Biochemist: The target is an mRNA interferase from Pseudomonadota: MTTTVDEPLLSSGDLVWVDLRPTKGHEQAGVRPAVVLTDSAFHQRNATAIICPITSYTRPWPTKVILPAGLPVAGAVLADQIRCVDRSSRGFRRVGAVPASVLAEIRLKVALLIGAVTDAEFSGSAP

The starting design is a 78-residue minibinder: SPDEEELLRAFGPLLEAYYVASRKKTEFEEAYRRLRAAPPGDVEAQREYDRATSELRAALRTFQRKKDRFFAVLRRLA

Folding the sequences together gives this model.
């Protein structure tokens, strides 16, 4: 029994190859590396996953998170290109995971972009 | 595109302001901890706490301004 392309327990921070287009080709058009953002608990109840794609174009930009060396995928995570993808209709192939610090940075940039970070985050324990 | 560059150019300062506020929050918590451990009436510990409090509030005001600017740019380009 194998953990096949239809893995119901992808976890946040997982590095995956995912087919983002309905194409079948020798060139693998539409197959892209990505980081999974949604948690395994979410995936237990939902067929979708929220991901950020990874580009091989690593020119620095404020919304990119450069992947550290030594991971199965090289490049930059595009926090401004968050996507919702149906796991049941597209193959996901897990190849590793990003370090927790990298996942935290991706999440922060997404949260800032959508306005989810407020002053209340800074006042909860002291002033 | 020029519009995308303008929006992303506003995002950099917002991210920077977040990191400054986060650091000031850590410094404030340290100053508070030192004040609580200090003898009653320790003027230096009180002064450090007051300074850290003021700096955190200023950083939070900057963070709010950068956030407002980023979303104002976003709405204008919509």
């Amino acid at each position: 029994m194998t953990t096949t392309v239809d893995e119901p327990l992808l976890s946040s921070g997982d590095l995956v190859w995912v087919d983002l287009r309905p194409t079948k080709g020798h060139e693998q058009a539409g197959v892209r590396p990505a980081v999974v953002l949604t948690d395994s608990a979410f995936h237990q109840r939902n067929a979708t996953a929220i991901i950020c794609p990874i580009t091989s174009y690593t020119r620095p930009w404020p919304t990119k998170v450069i992947l550290p060396a030594g991971l199965p995928v090289a490049g930059a995570v595009l926090a401004d290109q968050i996507r919702c993808v149906d796991r049941s209709s597209r193959g996901f192939r897990r190849v590793g995971a990003v370090p927790a610090s990298v996942l935290a940075e991706i999440r922060l940039k997404v949260a800032l972009l959508i306005g989810a970070v407020t002053d209340a985050e800074f006042s909860g324990s002291a002033p | 595109s020029p519009d995308e560059e303008e929006l992303l150019r506003a995002f950099g300062p917002l991210l920077e302001a977040y990191y400054v506020a986060s650091r000031k929050k850590t410094e404030f918590e340290e100053a508070y901890r030192r004040l609580r451990a200090a003898p009653p009436g320790d003027v230096e510990a009180q002064r450090e706490y007051d300074r850290a409090t003021s700096e955190l509030r200023a950083a939070l005001r900057t963070f709010q301004r950068k956030k407002d600017r980023f979303f104002a740019v976003l709405r204008r380009l919509a």

How does it sit on the target?

Structural biologist: It has two helices, but the prediction cannot place them on the target with confidence. Every structure and effect we discuss comes from computational modelling rather than measurement.

Biochemist: What does the binder mutation pair L56F/F70M do?

Structural biologist: It leaves predicted binding about the same. Both helix 2 positions stay hydrophobic, and the binder still has no reliable placement. The starting design remains our template, the best so far, from which each candidate is made.

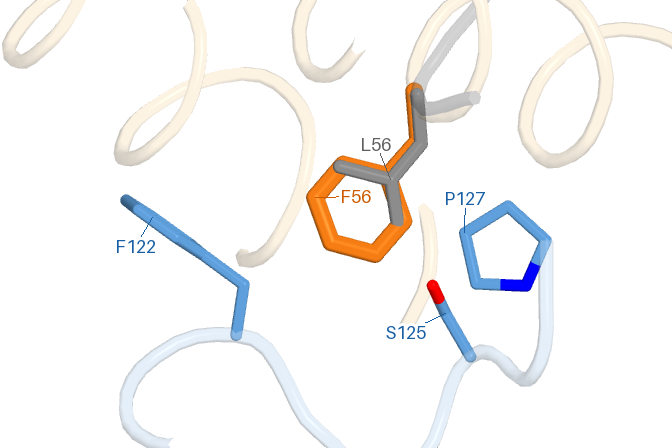
L56F, with the old side chain in gray, the new one in orange, and target residues F122, S125 and P127 in blue. Only one of the repeated predictions is pictured each time, with dashes for its possible hydrogen bonds; the text follows the consensus of the predictions, so the two can differ.

Biochemist: And K67Y?

Structural biologist: That candidate underperforms in silico. An aromatic ring replaces a positive charge on helix 2, but with neither version confidently placed, contacts cannot explain the drop.

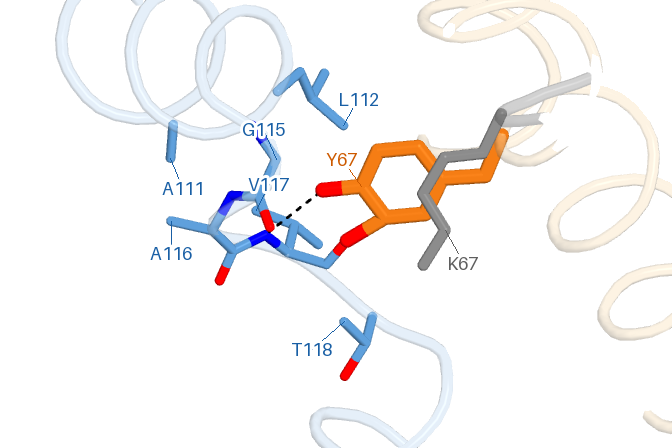
K67Y beside target residues L112, G115 and V117.

Biochemist: What about L8Q, on helix 1?

Structural biologist: It is predicted to bind far better and becomes the template. The binder now has a defined position, with its Q8 resting against target W61, P62 and T63 and hydrogen bonding to both the backbone and side chain of T63. Leucine cannot make those bonds, so the amide probably helps anchor the helix to this loop.

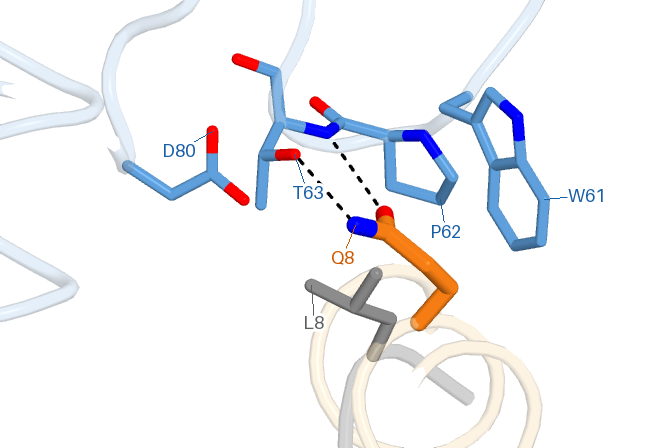
L8Q with target residues W61, P62, T63 and D80.

Biochemist: How does F70I fare?

Structural biologist: It is predicted to weaken binding. The binder's F70 lies against target L113, which isoleucine only grazes. Reach seems to matter here, and the candidate falls behind despite a new salt bridge from binder K67 to target D119.

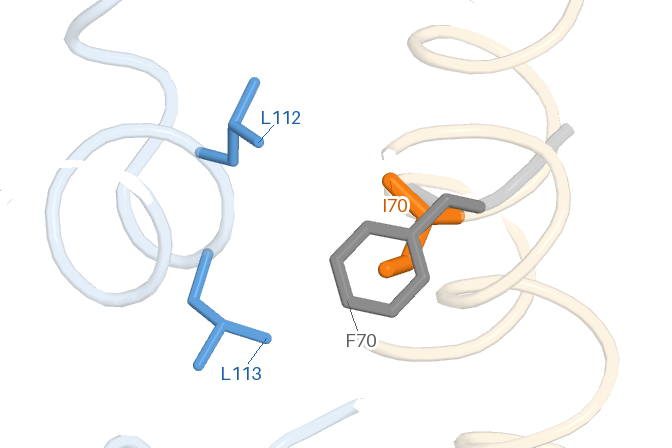
F70I near target residues L112 and L113.

Biochemist: And next door, F71Y?

Structural biologist: This one is predicted to bind far worse. Binder F71 sits against target G115, whereas tyrosine hydrogen bonds to the backbone of target L112, L113 and G115. Those bonds may not repay the cost of taking a hydroxyl out of water and disturbing the ring's fit.

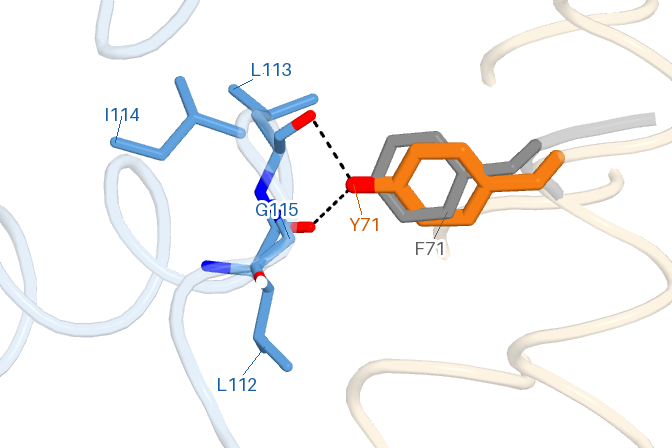
F71Y with target residues L112 through G115.

Biochemist: What happens with Q8H/F71R?

Structural biologist: The pair underperforms in silico. Histidine hydrogen bonds to target W61 and D80 but gives up the bonds to T63, while arginine loses the contact with target G115 and finds no lasting partner. Either mutation could be responsible.

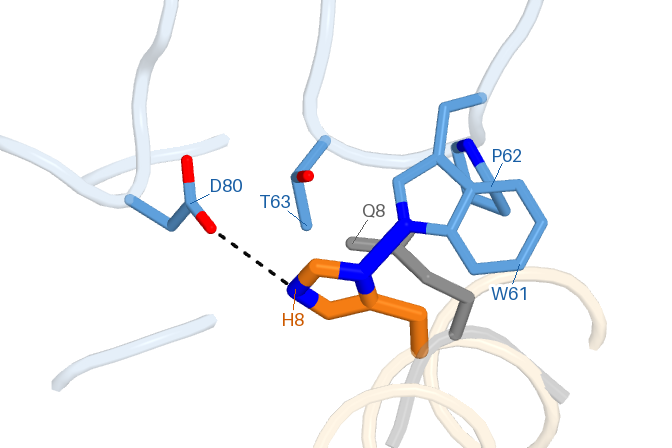
Q8H among target residues W61, P62, T63 and D80.

Biochemist: And F11N/Y32V, both on helix 1?

Structural biologist: Predicted binding weakens sharply, and the binder's placement becomes uncertain again. In the template, F11 nestles among target P62, T63, K109, L112 and L113, while Y32 touches target A126. I suspect the loss of F11's broad nonpolar contact matters more, though this candidate cannot separate the two.

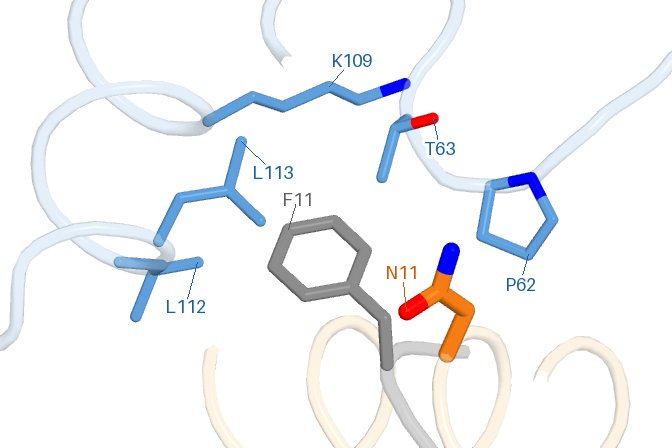
F11N laid onto the earlier design's pose, with target residues P62, T63, K109, L112 and L113.

Biochemist: What does L7K/Q64R give?

Structural biologist: It outperforms the template by a wide margin in silico, so both mutations carry forward. On helix 2, Q64 hardly reaches target D119, but the longer, positive arginine lies against it and forms a salt bridge. Binder position 7 has no consistent target contact before or after. The bridge is a plausible cause, although neither mutation appears alone.

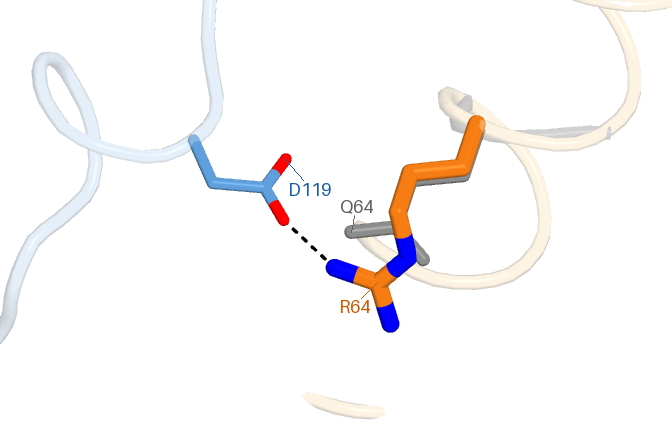
Q64R and target residue D119.

Biochemist: How about T53Q?

Structural biologist: Predicted binding is essentially unchanged, and the template stays. Neither side chain at this helix 2 position holds a contact with the target, which probably explains the indifference.

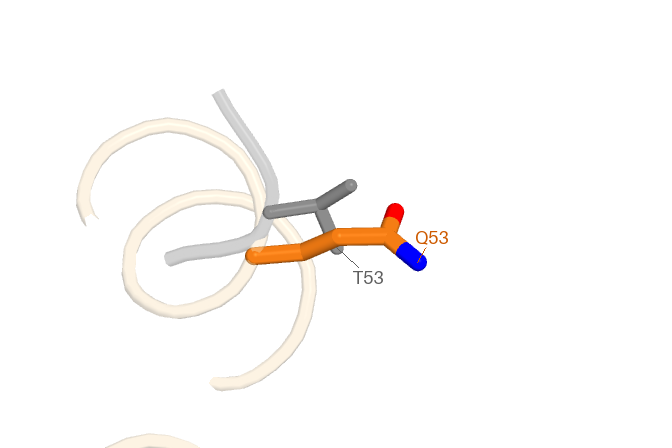
T53Q, with no target residue close enough to draw.

Biochemist: And Q8V/Y32F?

Structural biologist: That is predicted to bind much worse. Valine still touches target W61 and P62 but loses T63, hydrogen bonds included. Phenylalanine at binder position 32 also drops tyrosine's contacts with target A126 and P127, so both mutations may contribute.

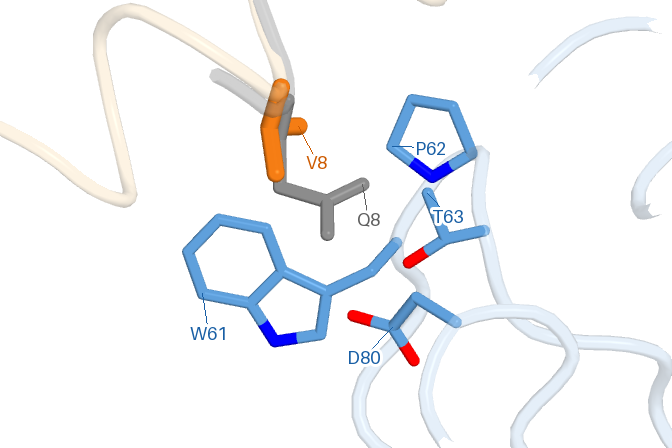
Q8V beside target residues W61, P62, T63 and D80.

Biochemist: What about Q8V/Y18H?

Structural biologist: It also underperforms heavily in silico. The bonds to target T63 vanish again. Along helix 1, histidine keeps Y18's hydrogen bond to target E121 and its contacts with L108, L112 and F122, but no longer reaches V117. The shared Q8V is a natural suspect, without clearing Y18H.

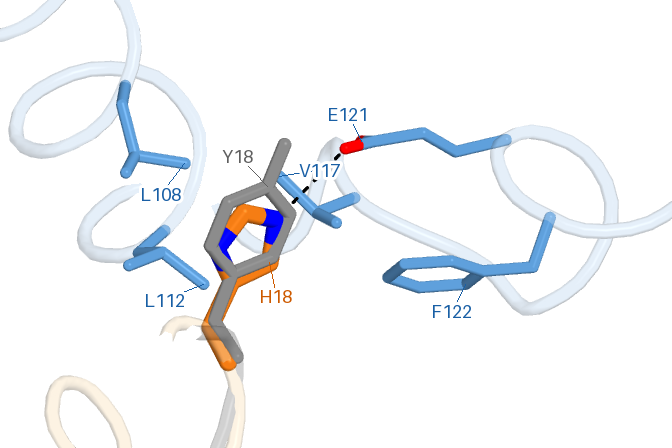
Y18H with target residues L108, L112, V117, E121 and F122.

Biochemist: Where does Y19Q/F71E land?

Structural biologist: It is predicted to weaken binding. Glutamine on helix 1 loses Y19's contact with target L108. Glutamate merely brushes target G115, where F71 covers both L113 and G115. Polar side chains seem poor replacements for rings on this nonpolar surface, though their separate costs are unknown.

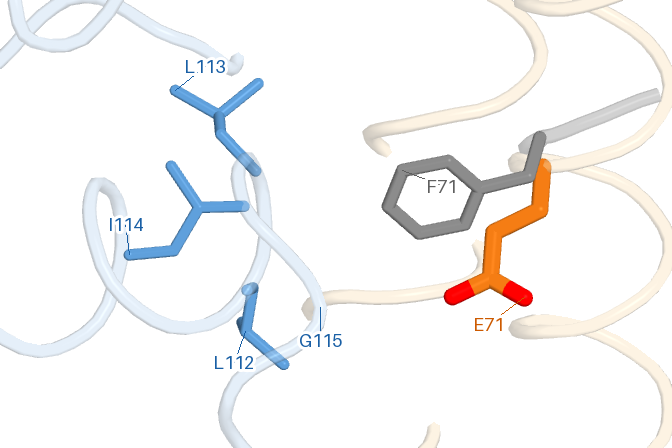
F71E near target residues L112 through G115.

Biochemist: And Y32L/S54A?

Structural biologist: It comes out about level in silico, so the template is kept. Leucine loses the contacts with target A126 and P127, but binder F28 picks up P127, perhaps compensating. Position 54 on helix 2 has no stable target partner either way. Binder Y32 therefore looks replaceable.

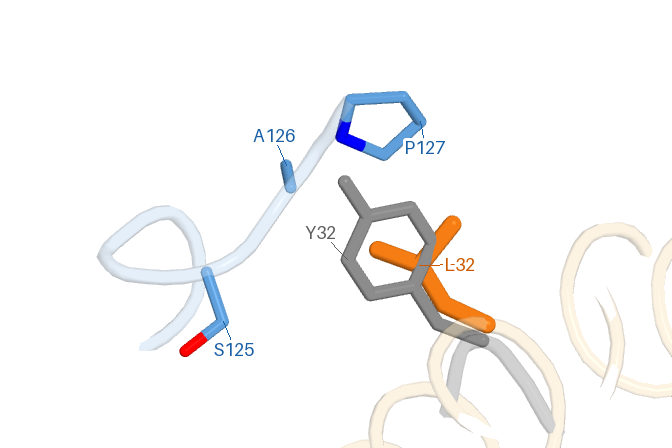
Y32L with target residues S125, A126 and P127.

Biochemist: What does K25Y/F63Y do?

Structural biologist: Modelled binding is far weaker. On helix 1, tyrosine keeps K25's contact with target F122 but loses its hydrogen bond to the S123 backbone. On helix 2, Y63 still touches target L112 but trades packing against V117 for a bond to its backbone. That echoes F71Y, although here the blame may be shared.

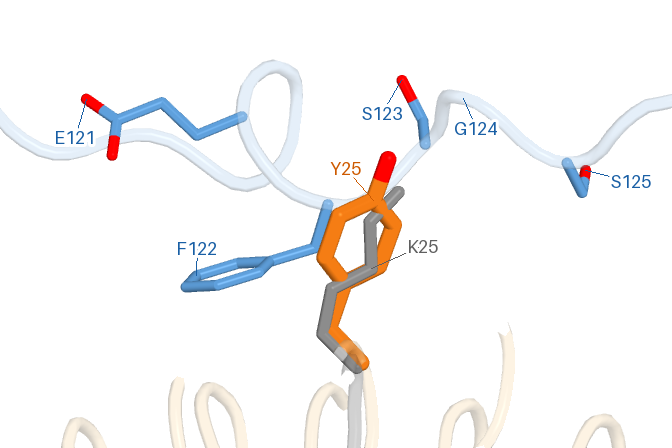
K25Y alongside target residues E121 through S125.

Biochemist: How does L60G fare?

Structural biologist: It is predicted to strengthen binding and becomes the template. L60 on helix 2 presses against target F122, while glycine only skims F122 and D119. However, binder L56 now meets target F122, binder R57 hydrogen bonds to the target's S123 backbone, and binder F28 reaches target P127. Glycine usually destabilizes helices, but removing bulk may let the target's tail settle closer.

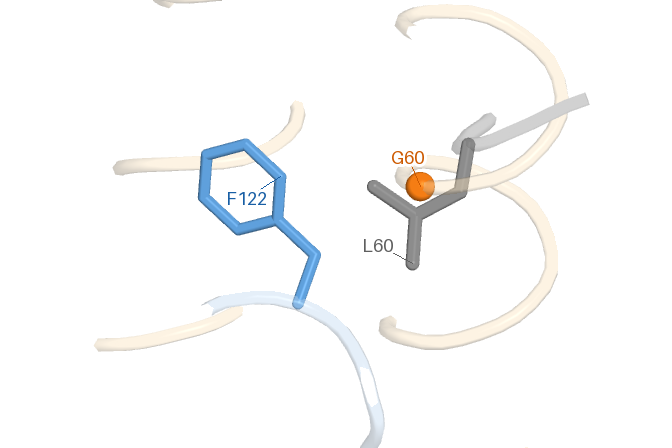
L60G beside target residue F122.

Biochemist: And F11D?

Structural biologist: The candidate is predicted to bind far worse. Aspartate keeps none of the ring's contacts with target P62, T63, K109, L112 and L113. The binder shifts, and its Q8 comes away from target W61 and P62. As with asparagine, a small polar side chain apparently cannot fill this largely hydrophobic site.

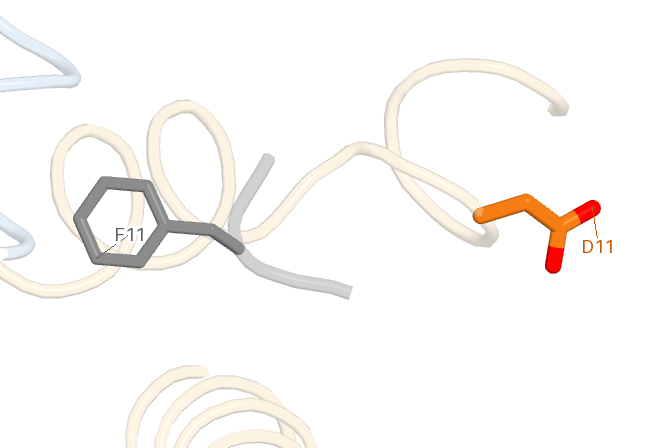
F11D, with the old binder laid onto the new pose and no target residue close enough to draw.

Biochemist: Which design is best overall?

Structural biologist: The one carrying L7K/L8Q/L60G/Q64R: SPDEEEKQRAFGPLLEAYYVASRKKTEFEEAYRRLRAAPPGDVEAQREYDRATSELRAAGRTFRRKKDRFFAVLRRLA

It is predicted to bind far better than the start, with a confidently modelled interface. Here its K7 also forms a salt bridge with target D80.

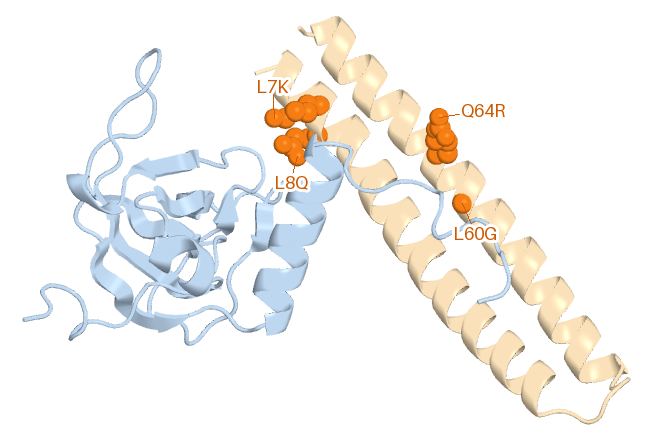
The whole final complex, with the target pale blue, the binder pale orange, and side chains that differ from the start as orange spheres.

Biochemist: So what does this target want from a binder?

Structural biologist: On helix 1, the predictions favor glutamine at position 8 to hydrogen bond with target T63, and phenylalanine at 11 between that loop and the target helix bearing L112 and L113. Binder Y18, Y19 and K25 extend the interface over target L108, E121 and F122, though their value is inferred from paired mutations.

On helix 2, they favor phenylalanines at 70, 71 and probably 63 against the target's nonpolar stretch from L112 to V117, and glycine over leucine at 60, near target F122. Positive charges at binder positions 7 and 64, facing target D80 and D119, are favored as a pair. Binder positions 32, 53 and 54 appear more tolerant.

The predictions argue against losing the amide at 8, shortening the side chain at 70, or making the phenylalanine sites polar, even when that adds hydrogen bonds.